# A nanobody against a bacterial STAS/SEC14 domain

The target is a bacterial STAS/SEC14 domain-containing protein, or possibly one domain of it. The site is largely hydrophobic, formed by helices, loops and the strands beside them.

Target sequence: MLEILDSRDDVIAIKMSHKITGADLETTMDCLVEALAKHEIIHVFVETEAIDGIEISALPSHMARAMPLFGKLDRFGRVAVVADQAWVRLESRLESALLPNISYRAYTPEEREQALAWACGISP

Starting nanobody: EVQLVESGGGLVQPGGSLRLSCAASGRTDDVLIMGWYRQAPGKGRELVAGIVPVNDTTGYADSVKGRFTISRDNAKNTLYLQMNSLRPEDTAVYYCAFSVGFFFLGGGDGFAYWGQGTLVTVSS

Here is the predicted structure of the unmutated complex.
Amino acid sequence: MLEILDSRDDVIAIKMSHKITGADLETTMDCLVEALAKHEIIHVFVETEAIDGIEISALPSHMARAMPLFGKLDRFGRVAVVADQAWVRLESRLESALLPNISYRAYTPEEREQALAWACGISP
Amino acid sequence: EVQLVESGGGLVQPGGSLRLSCAASGRTDDVLIMGWYRQAPGKGRELVAGIVPVNDTTGYADSVKGRFTISRDNAKNTLYLQMNSLRPEDTAVYYCAFSVGFFFLGGGDGFAYWGQGTLVTVSS
């Protein structure tokens, strides 16, 4: 399940929960691509809850859309991941090791408001 | 394309050790994170250990830290998980996975190439 959250124009804010469908992946990618067309630098806030898998049949199409963004990682400033599951926070920390030029932070649900404020550039 | 084959699972007493292997075939030069996931009966799949091949950064779930060690042999294209001091709660099907995506681009544990799994049972 995907929910698009209200945020600033240059901040993509989403919530992902339970099973992630192909439509959820397409909507996420549409938001990213649209924001990148409007802004030189964008930021991401991702909230996760009880992630229980991704629709495997949608992955090839999603990867075809995601691969061009790997060359545009300098277009991302701040990434905040709020996760109730410890393994999601672990995966985020590993991803941050690949991304020394992106400010990438993992948060617990109790820190949600702090994470959102930071992603929006409102607080340190 | 990447194909992954796990081996090394089995039945072991509490306090015992097992070493899991994941043999990869195909091209792995676009792999971002290599990891071991587990799925206990009736539960979701979770990342327990990961390694970033470009710089060998490792990360572990708190529940296995100090007991499990992830490593790789790039020449053999093989990922390992050394599991020591095994406990009944470590009982699960263990999967290796090679991730080619970032969580903040709409994918995470579902981007990966997956093996078929190997069963680890810890029982007295």

Every structure here is predicted, and each effect reflects a computed score for the interface, not a measurement. Numbering is sequential along each chain, not an antibody scheme. All substitutions are in the nanobody, and each variant is built on and compared with the incumbent, the best design so far.

## CDR3 against the helices

In p.Val100Met + p.Gly107Arg, the original valine packs against target Met63, while the glycine grazes target Ile54 and His62. Predicted affinity falls. Met100 hardly reaches Met63, Arg107 only brushes target Asp52, and the pose shifts, taking framework Tyr37 and Leu47 off target Trp87. Either longer side chain could be responsible.

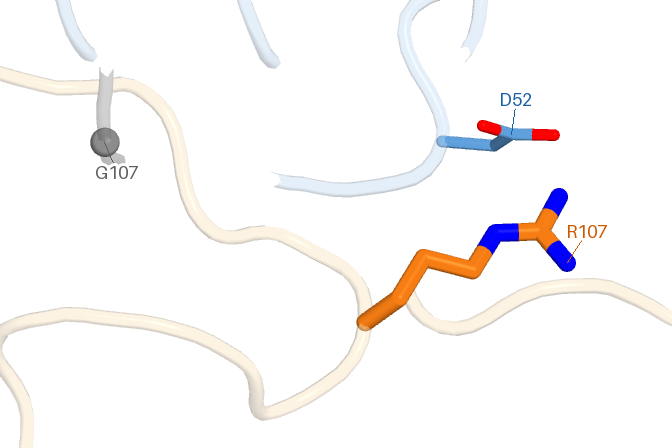
p.Gly107Arg near target Asp52, with the old binder overlaid on the new pose (old residue gray, new orange, target blue). The close-ups each come from a single predicted structure, whose polar contacts are dashed; the text follows the consensus of the predictions, so the two can differ.

The variant p.Phe102Trp + p.Phe104Tyr alters two rings: Phe102 lies against target Phe70, Glu95, Leu98 and Leu99, and Phe104 against target Val44, Phe76, Val79, Leu99 and Tyr104. Computed binding goes down sharply, and the model cannot place the nanobody reliably. Extra bulk or a buried hydroxyl may be hard to accommodate here.

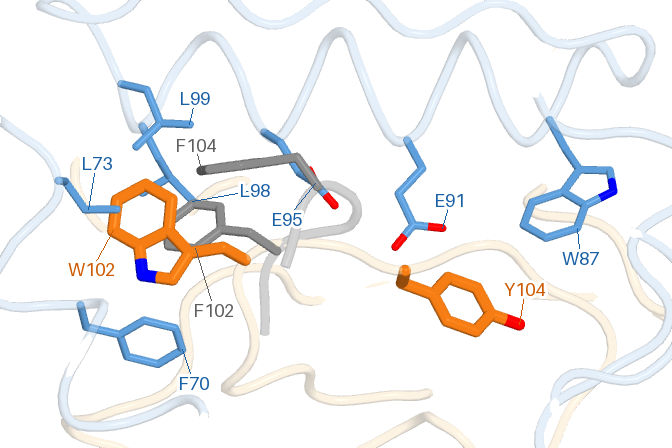
p.Phe102Trp + p.Phe104Tyr overlaid on the earlier pose, with target Phe70, Glu95, Leu98 and Leu99.

With p.Gly106Leu, a side chain appears where glycine skims target Leu25, Thr28 and His62. Predicted affinity is essentially unchanged, so the incumbent stays. Leu106 packs against target Ile14, Met16, Leu25 and Thr28, and its backbone hydrogen-bonds to His62. However, nanobody Val100 leaves target Met63 and Phe104 leaves target Leu99, perhaps cancelling the gain.

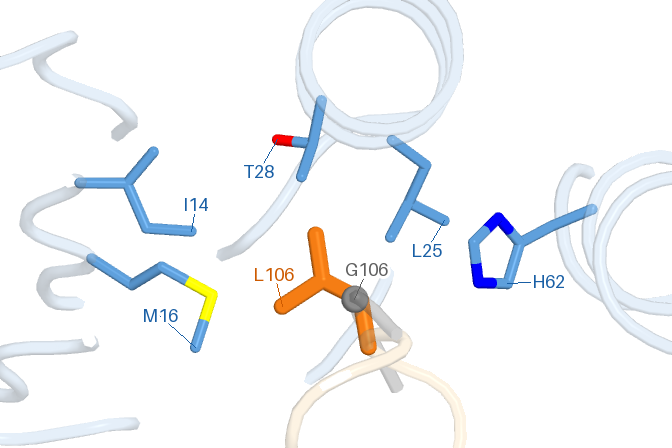
p.Gly106Leu with target Ile14, Met16, Leu25, Thr28 and His62.

The substitution p.Gly101Met replaces a glycine in faint contact with target Glu95. Predicted affinity rises greatly, and this variant becomes the incumbent. Met101 settles against target Met63, Ala66 and Phe70, and CDR1 Leu32 now reaches Phe70 too. The flexible, nonpolar chain probably covers a helical patch that glycine left bare.

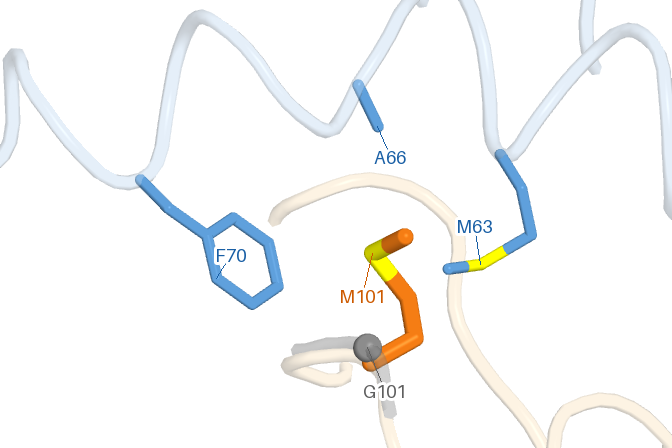
p.Gly101Met with target Met63, Ala66 and Phe70.

## CDR1, CDR2 and the adjoining CDR3

In p.Leu32Pro + p.Asp109Phe, the outgoing leucine touches target Phe70 and Leu98, and the aspartate rests on target Trp87. The pair is far inferior by the score. Phe109 adds target Ile51 and Ile54, but both Pro32 and nanobody Met101 lose Phe70. Uncovering that ring may cost more than the new packing returns.

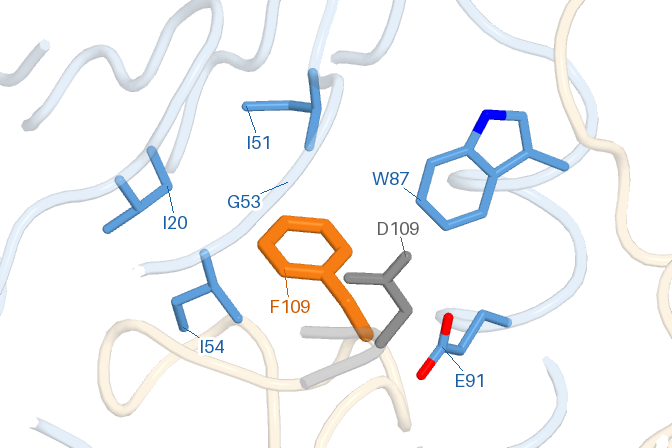
p.Asp109Phe with target Ile51, Ile54 and Trp87.

The variant p.Gly59Met + p.Phe102Ile changes a CDR2 glycine at the edge of target Leu90 and Leu94, along with the ring contacting target Phe70, Leu73, Glu95, Leu98 and Leu99. Computed binding goes down steeply. No dependable pose emerges, so contacts cannot tell which substitution is responsible.

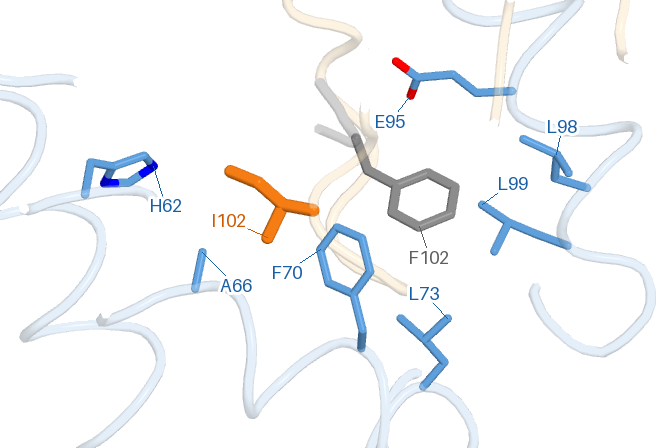
p.Phe102Ile overlaid on the earlier pose, with target Phe70, Leu73, Glu95, Leu98 and Leu99.

Before p.Phe103Trp + p.Leu105Val, Phe103 packs against target Thr48 and Val88, and Leu105 against target Leu69, Phe70 and Phe76. Their backbones hydrogen-bond to target Glu95 and His62, respectively. The variant is inferior by the score. Both bonds survive and Trp103 adds target Ile51, Trp87 and Ser92, but Val105 trades its packing partners for target Leu32. Nanobody Leu32 and Met101 also leave Phe70, so poorer coverage there is a plausible cause.

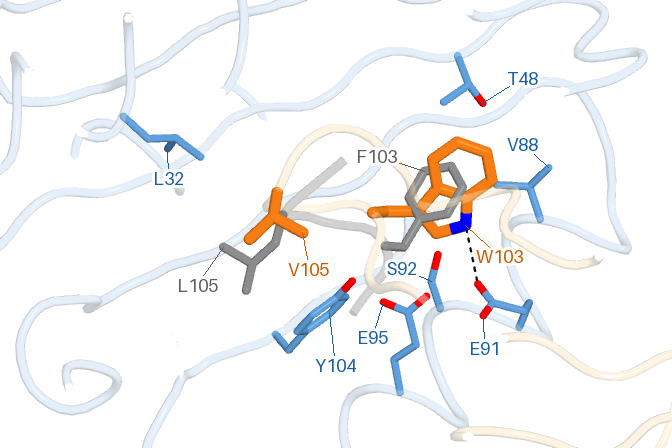
p.Phe103Trp + p.Leu105Val with target Leu32, Thr48, Val88, Ser92 and Glu95.

At the start of CDR2, p.Gly50Phe replaces a glycine that just reaches target Leu94. Predicted affinity falls heavily. The nanobody docks differently, with Phe50 against target Leu99, suggesting that the original arrangement has no room for the ring.

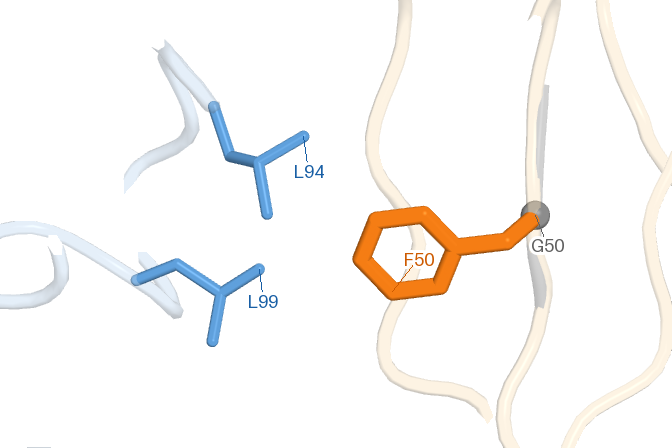
p.Gly50Phe with target Leu94 and Leu99, the old binder overlaid on the new pose.

## Along the CDR3 loop

The variant p.Val100Ile + p.Phe102Leu revisits the valine on target Met63 and the ring among target Phe70, Leu73, Glu95, Leu98 and Leu99. Computed binding goes up, and both substitutions enter the incumbent. Ile100 keeps Met63, while Leu102 keeps all of the ring's partners except Leu98. A closer aliphatic fit is possible, but the contacts neither explain the gain nor assign it to one substitution.

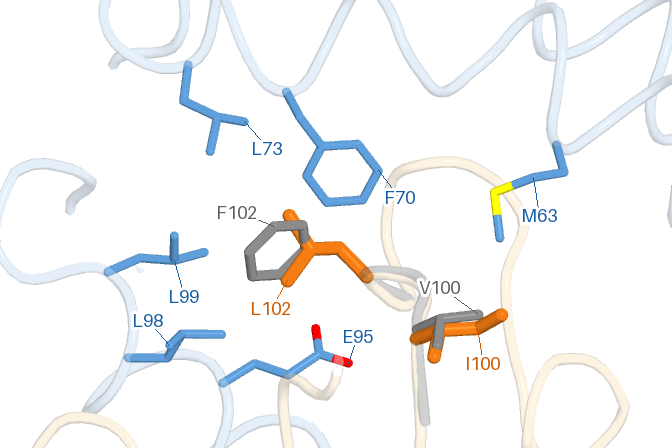
p.Val100Ile + p.Phe102Leu with target Met63, Phe70, Leu73, Glu95, Leu98 and Leu99.

In p.Leu105Asn + p.Asp109Asn, amides replace the leucine on target Leu69, Phe70 and Phe76 and an aspartate that now has no stable partner. Predicted affinity falls a long way. Asn105 loses that packing, and its backbone bond moves from target His62 to Glu95, while Asn109 meets target Gly53. Nanobody Met101 also leaves target Ala66 and Phe70. A polar side chain probably suits the oily pocket around position 105 poorly.

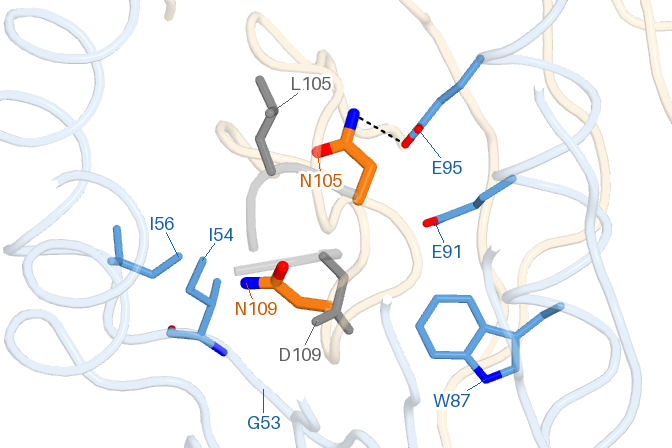
p.Leu105Asn + p.Asp109Asn with target Gly53 and Glu95, the old binder overlaid on the new pose.

The pair p.Met101Phe + p.Gly106Leu changes the methionine on target Met63, Ala66 and Phe70 and the glycine grazing target Met16, Leu25 and His62. By the score it is greatly inferior. Phe101 keeps the same partners and Leu106 packs against target Met16, Leu25 and Thr28, yet nanobody Leu32, Ile100 and Phe103 each lose packing. Because p.Gly106Leu was neutral in an earlier background, suspicion falls on the rigid ring, or on crowding from both together.

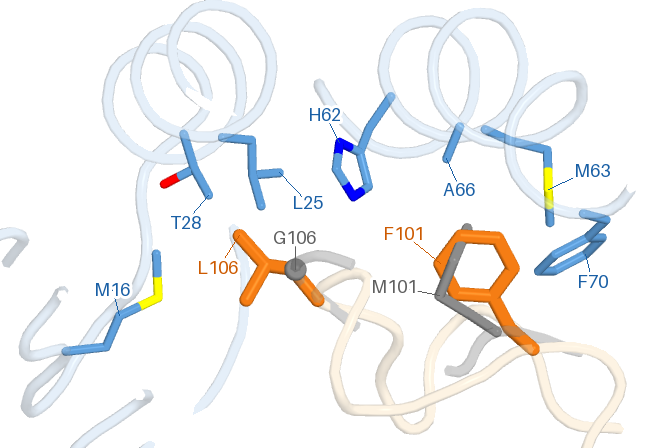
p.Met101Phe + p.Gly106Leu with target Met16, Leu25, Thr28, Met63, Ala66 and Phe70.

In p.Thr58Phe + p.Leu105Val, the CDR2 threonine is barely within reach of target Leu94, while the leucine lies against target Leu69, Phe70 and Phe76. Computed binding goes down markedly. Phe58 stays peripheral, and Val105 retains the backbone bond to target His62 but packs only against target Ala66. Valine may be too short to fill the pocket.

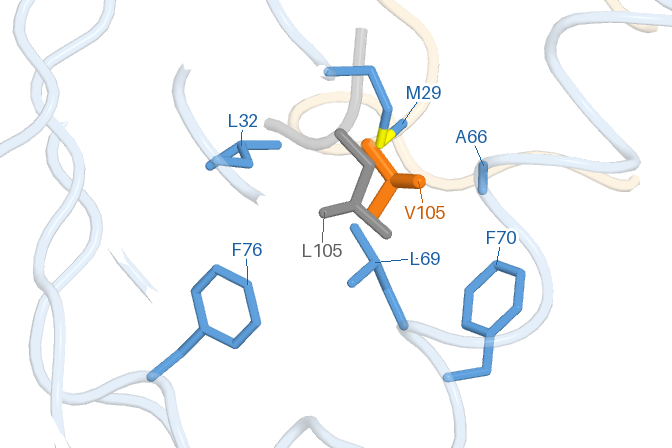
p.Leu105Val with target Ala66, Leu69, Phe70 and Phe76.

The single substitution p.Leu105Ile swaps that same leucine, on target Leu69, Phe70 and Phe76, for its isomer. Predicted affinity falls sharply. Ile105 keeps Leu69 and the His62 bond but loses both aromatic partners. Shape evidently matters as well as hydrophobicity: branching next to the backbone, as in valine too, seems to limit reach toward those rings.

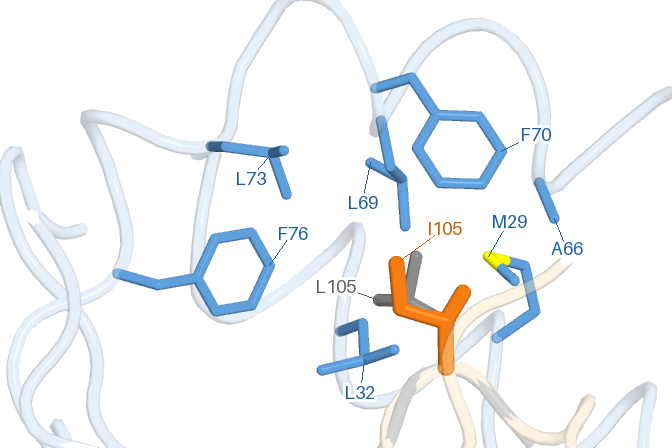
p.Leu105Ile with target Leu69, Phe70 and Phe76.

## CDR3 positions 102 and 103 and the neighbouring loops

The variant p.Val52Thr + p.Phe103Leu alters a CDR2 valine on target Leu94 and Leu98 and a ring now touching target Thr48, Val81 and Val88. Computed binding holds about level, and the incumbent remains. Thr52 keeps the valine's partners, while Leu103 retains only Val81 and the backbone bond to target Glu95. Nanobody Leu32 slips off Leu98. The full ring appears dispensable at 103.

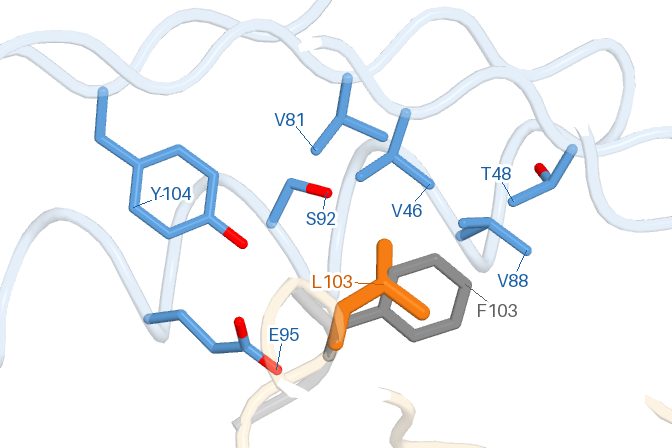
p.Phe103Leu with target Thr48, Val81, Val88 and Glu95.

In p.Val54Ser + p.Phe103Leu, the same ring on target Thr48, Val81 and Val88 is replaced alongside a CDR2 valine that now only brushes target Leu98. Predicted affinity rises, making this the incumbent. Ser54 remains marginal, and Leu103 again holds Val81 and the Glu95 bond. Serine may suit the edge of the interface, or Thr52 may have masked a benefit of Leu103. The contacts do not settle it.

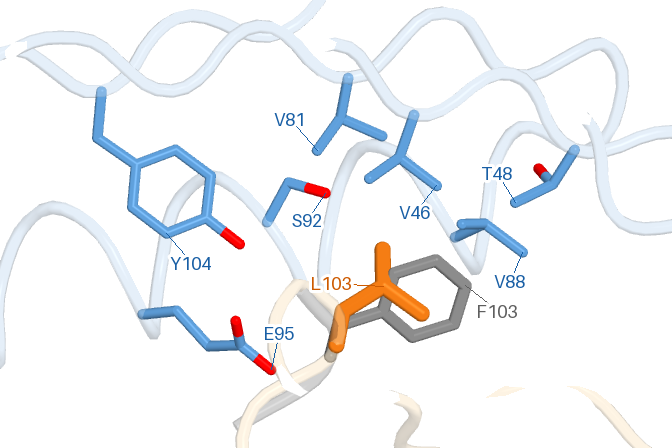
p.Phe103Leu with target Val46, Val81, Glu95 and Tyr104.

The variant p.Leu32Phe + p.Leu102Phe replaces the leucine on target Phe70 and Leu98 and the one on target Phe70, Leu73, Glu95 and Leu99. It is inferior by the score. Both rings keep those partners, and Phe102 regains Leu98, so lost contacts are not the explanation. Two rings might crowd this shared surface.

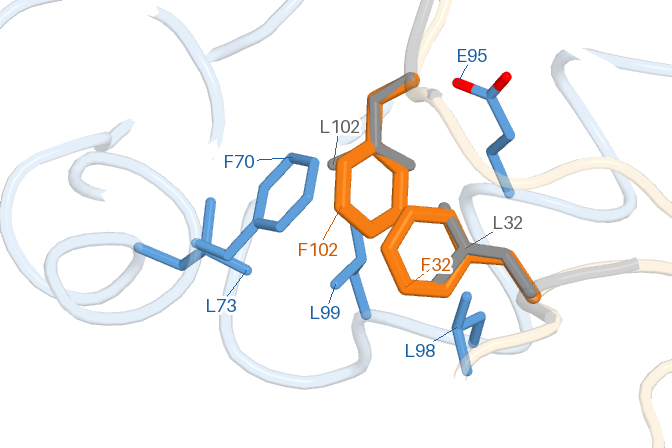
p.Leu32Phe + p.Leu102Phe with target Phe70, Leu73, Glu95, Leu98 and Leu99.

## What the target wants

The best design carries p.Val54Ser + p.Val100Ile + p.Gly101Met + p.Phe102Leu + p.Phe103Leu. It is far superior to the start by the score, and its interface is modelled with confidence.

Final nanobody: EVQLVESGGGLVQPGGSLRLSCAASGRTDDVLIMGWYRQAPGKGRELVAGIVPSNDTTGYADSVKGRFTISRDNAKNTLYLQMNSLRPEDTAVYYCAFSIMLLFLGGGDGFAYWGQGTLVTVSS

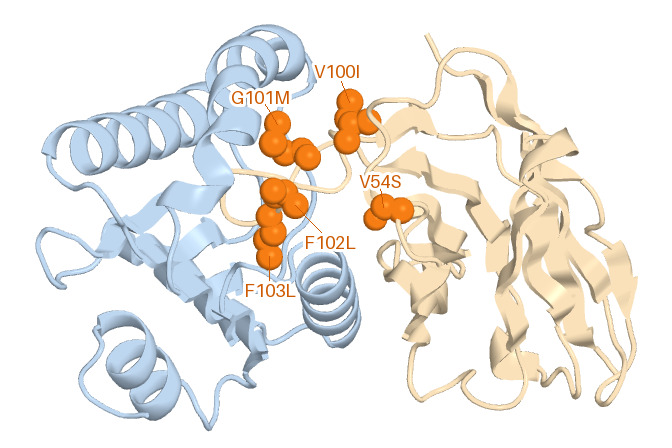
The final complex, target pale blue and nanobody pale orange, with side chains that differ from the start as orange spheres.

The predictions favor a hydrophobic CDR3 whose side chains match the shape of the site. The clearest preferences are flexible methionine at 101, over target Met63, Ala66 and Phe70, and leucine at 105, against target Leu69, Phe70 and Phe76. Nanobody Leu32 and Leu102 complete the cover of Phe70. Aliphatic Ile100, Leu102 and Leu103 and polar Ser54 are favored only as parts of paired changes.

The favored models also keep nanobody Phe104 against the target's strands, Phe111 on target Leu59, His62 and Met63, and CDR3 backbone bonds to target His62 and Glu95. Framework Tyr37 and Leu47 cover target Trp87, while Ile33 and Val52 meet target Leu94.

The predictions argue against a bulky residue at nanobody position 50 and against β-branched or polar residues at 105. With less certainty, they discourage larger rings at 102 and 104 and a ring at 101. Added packing is unlikely to pay when it displaces contacts that CDR3 already makes.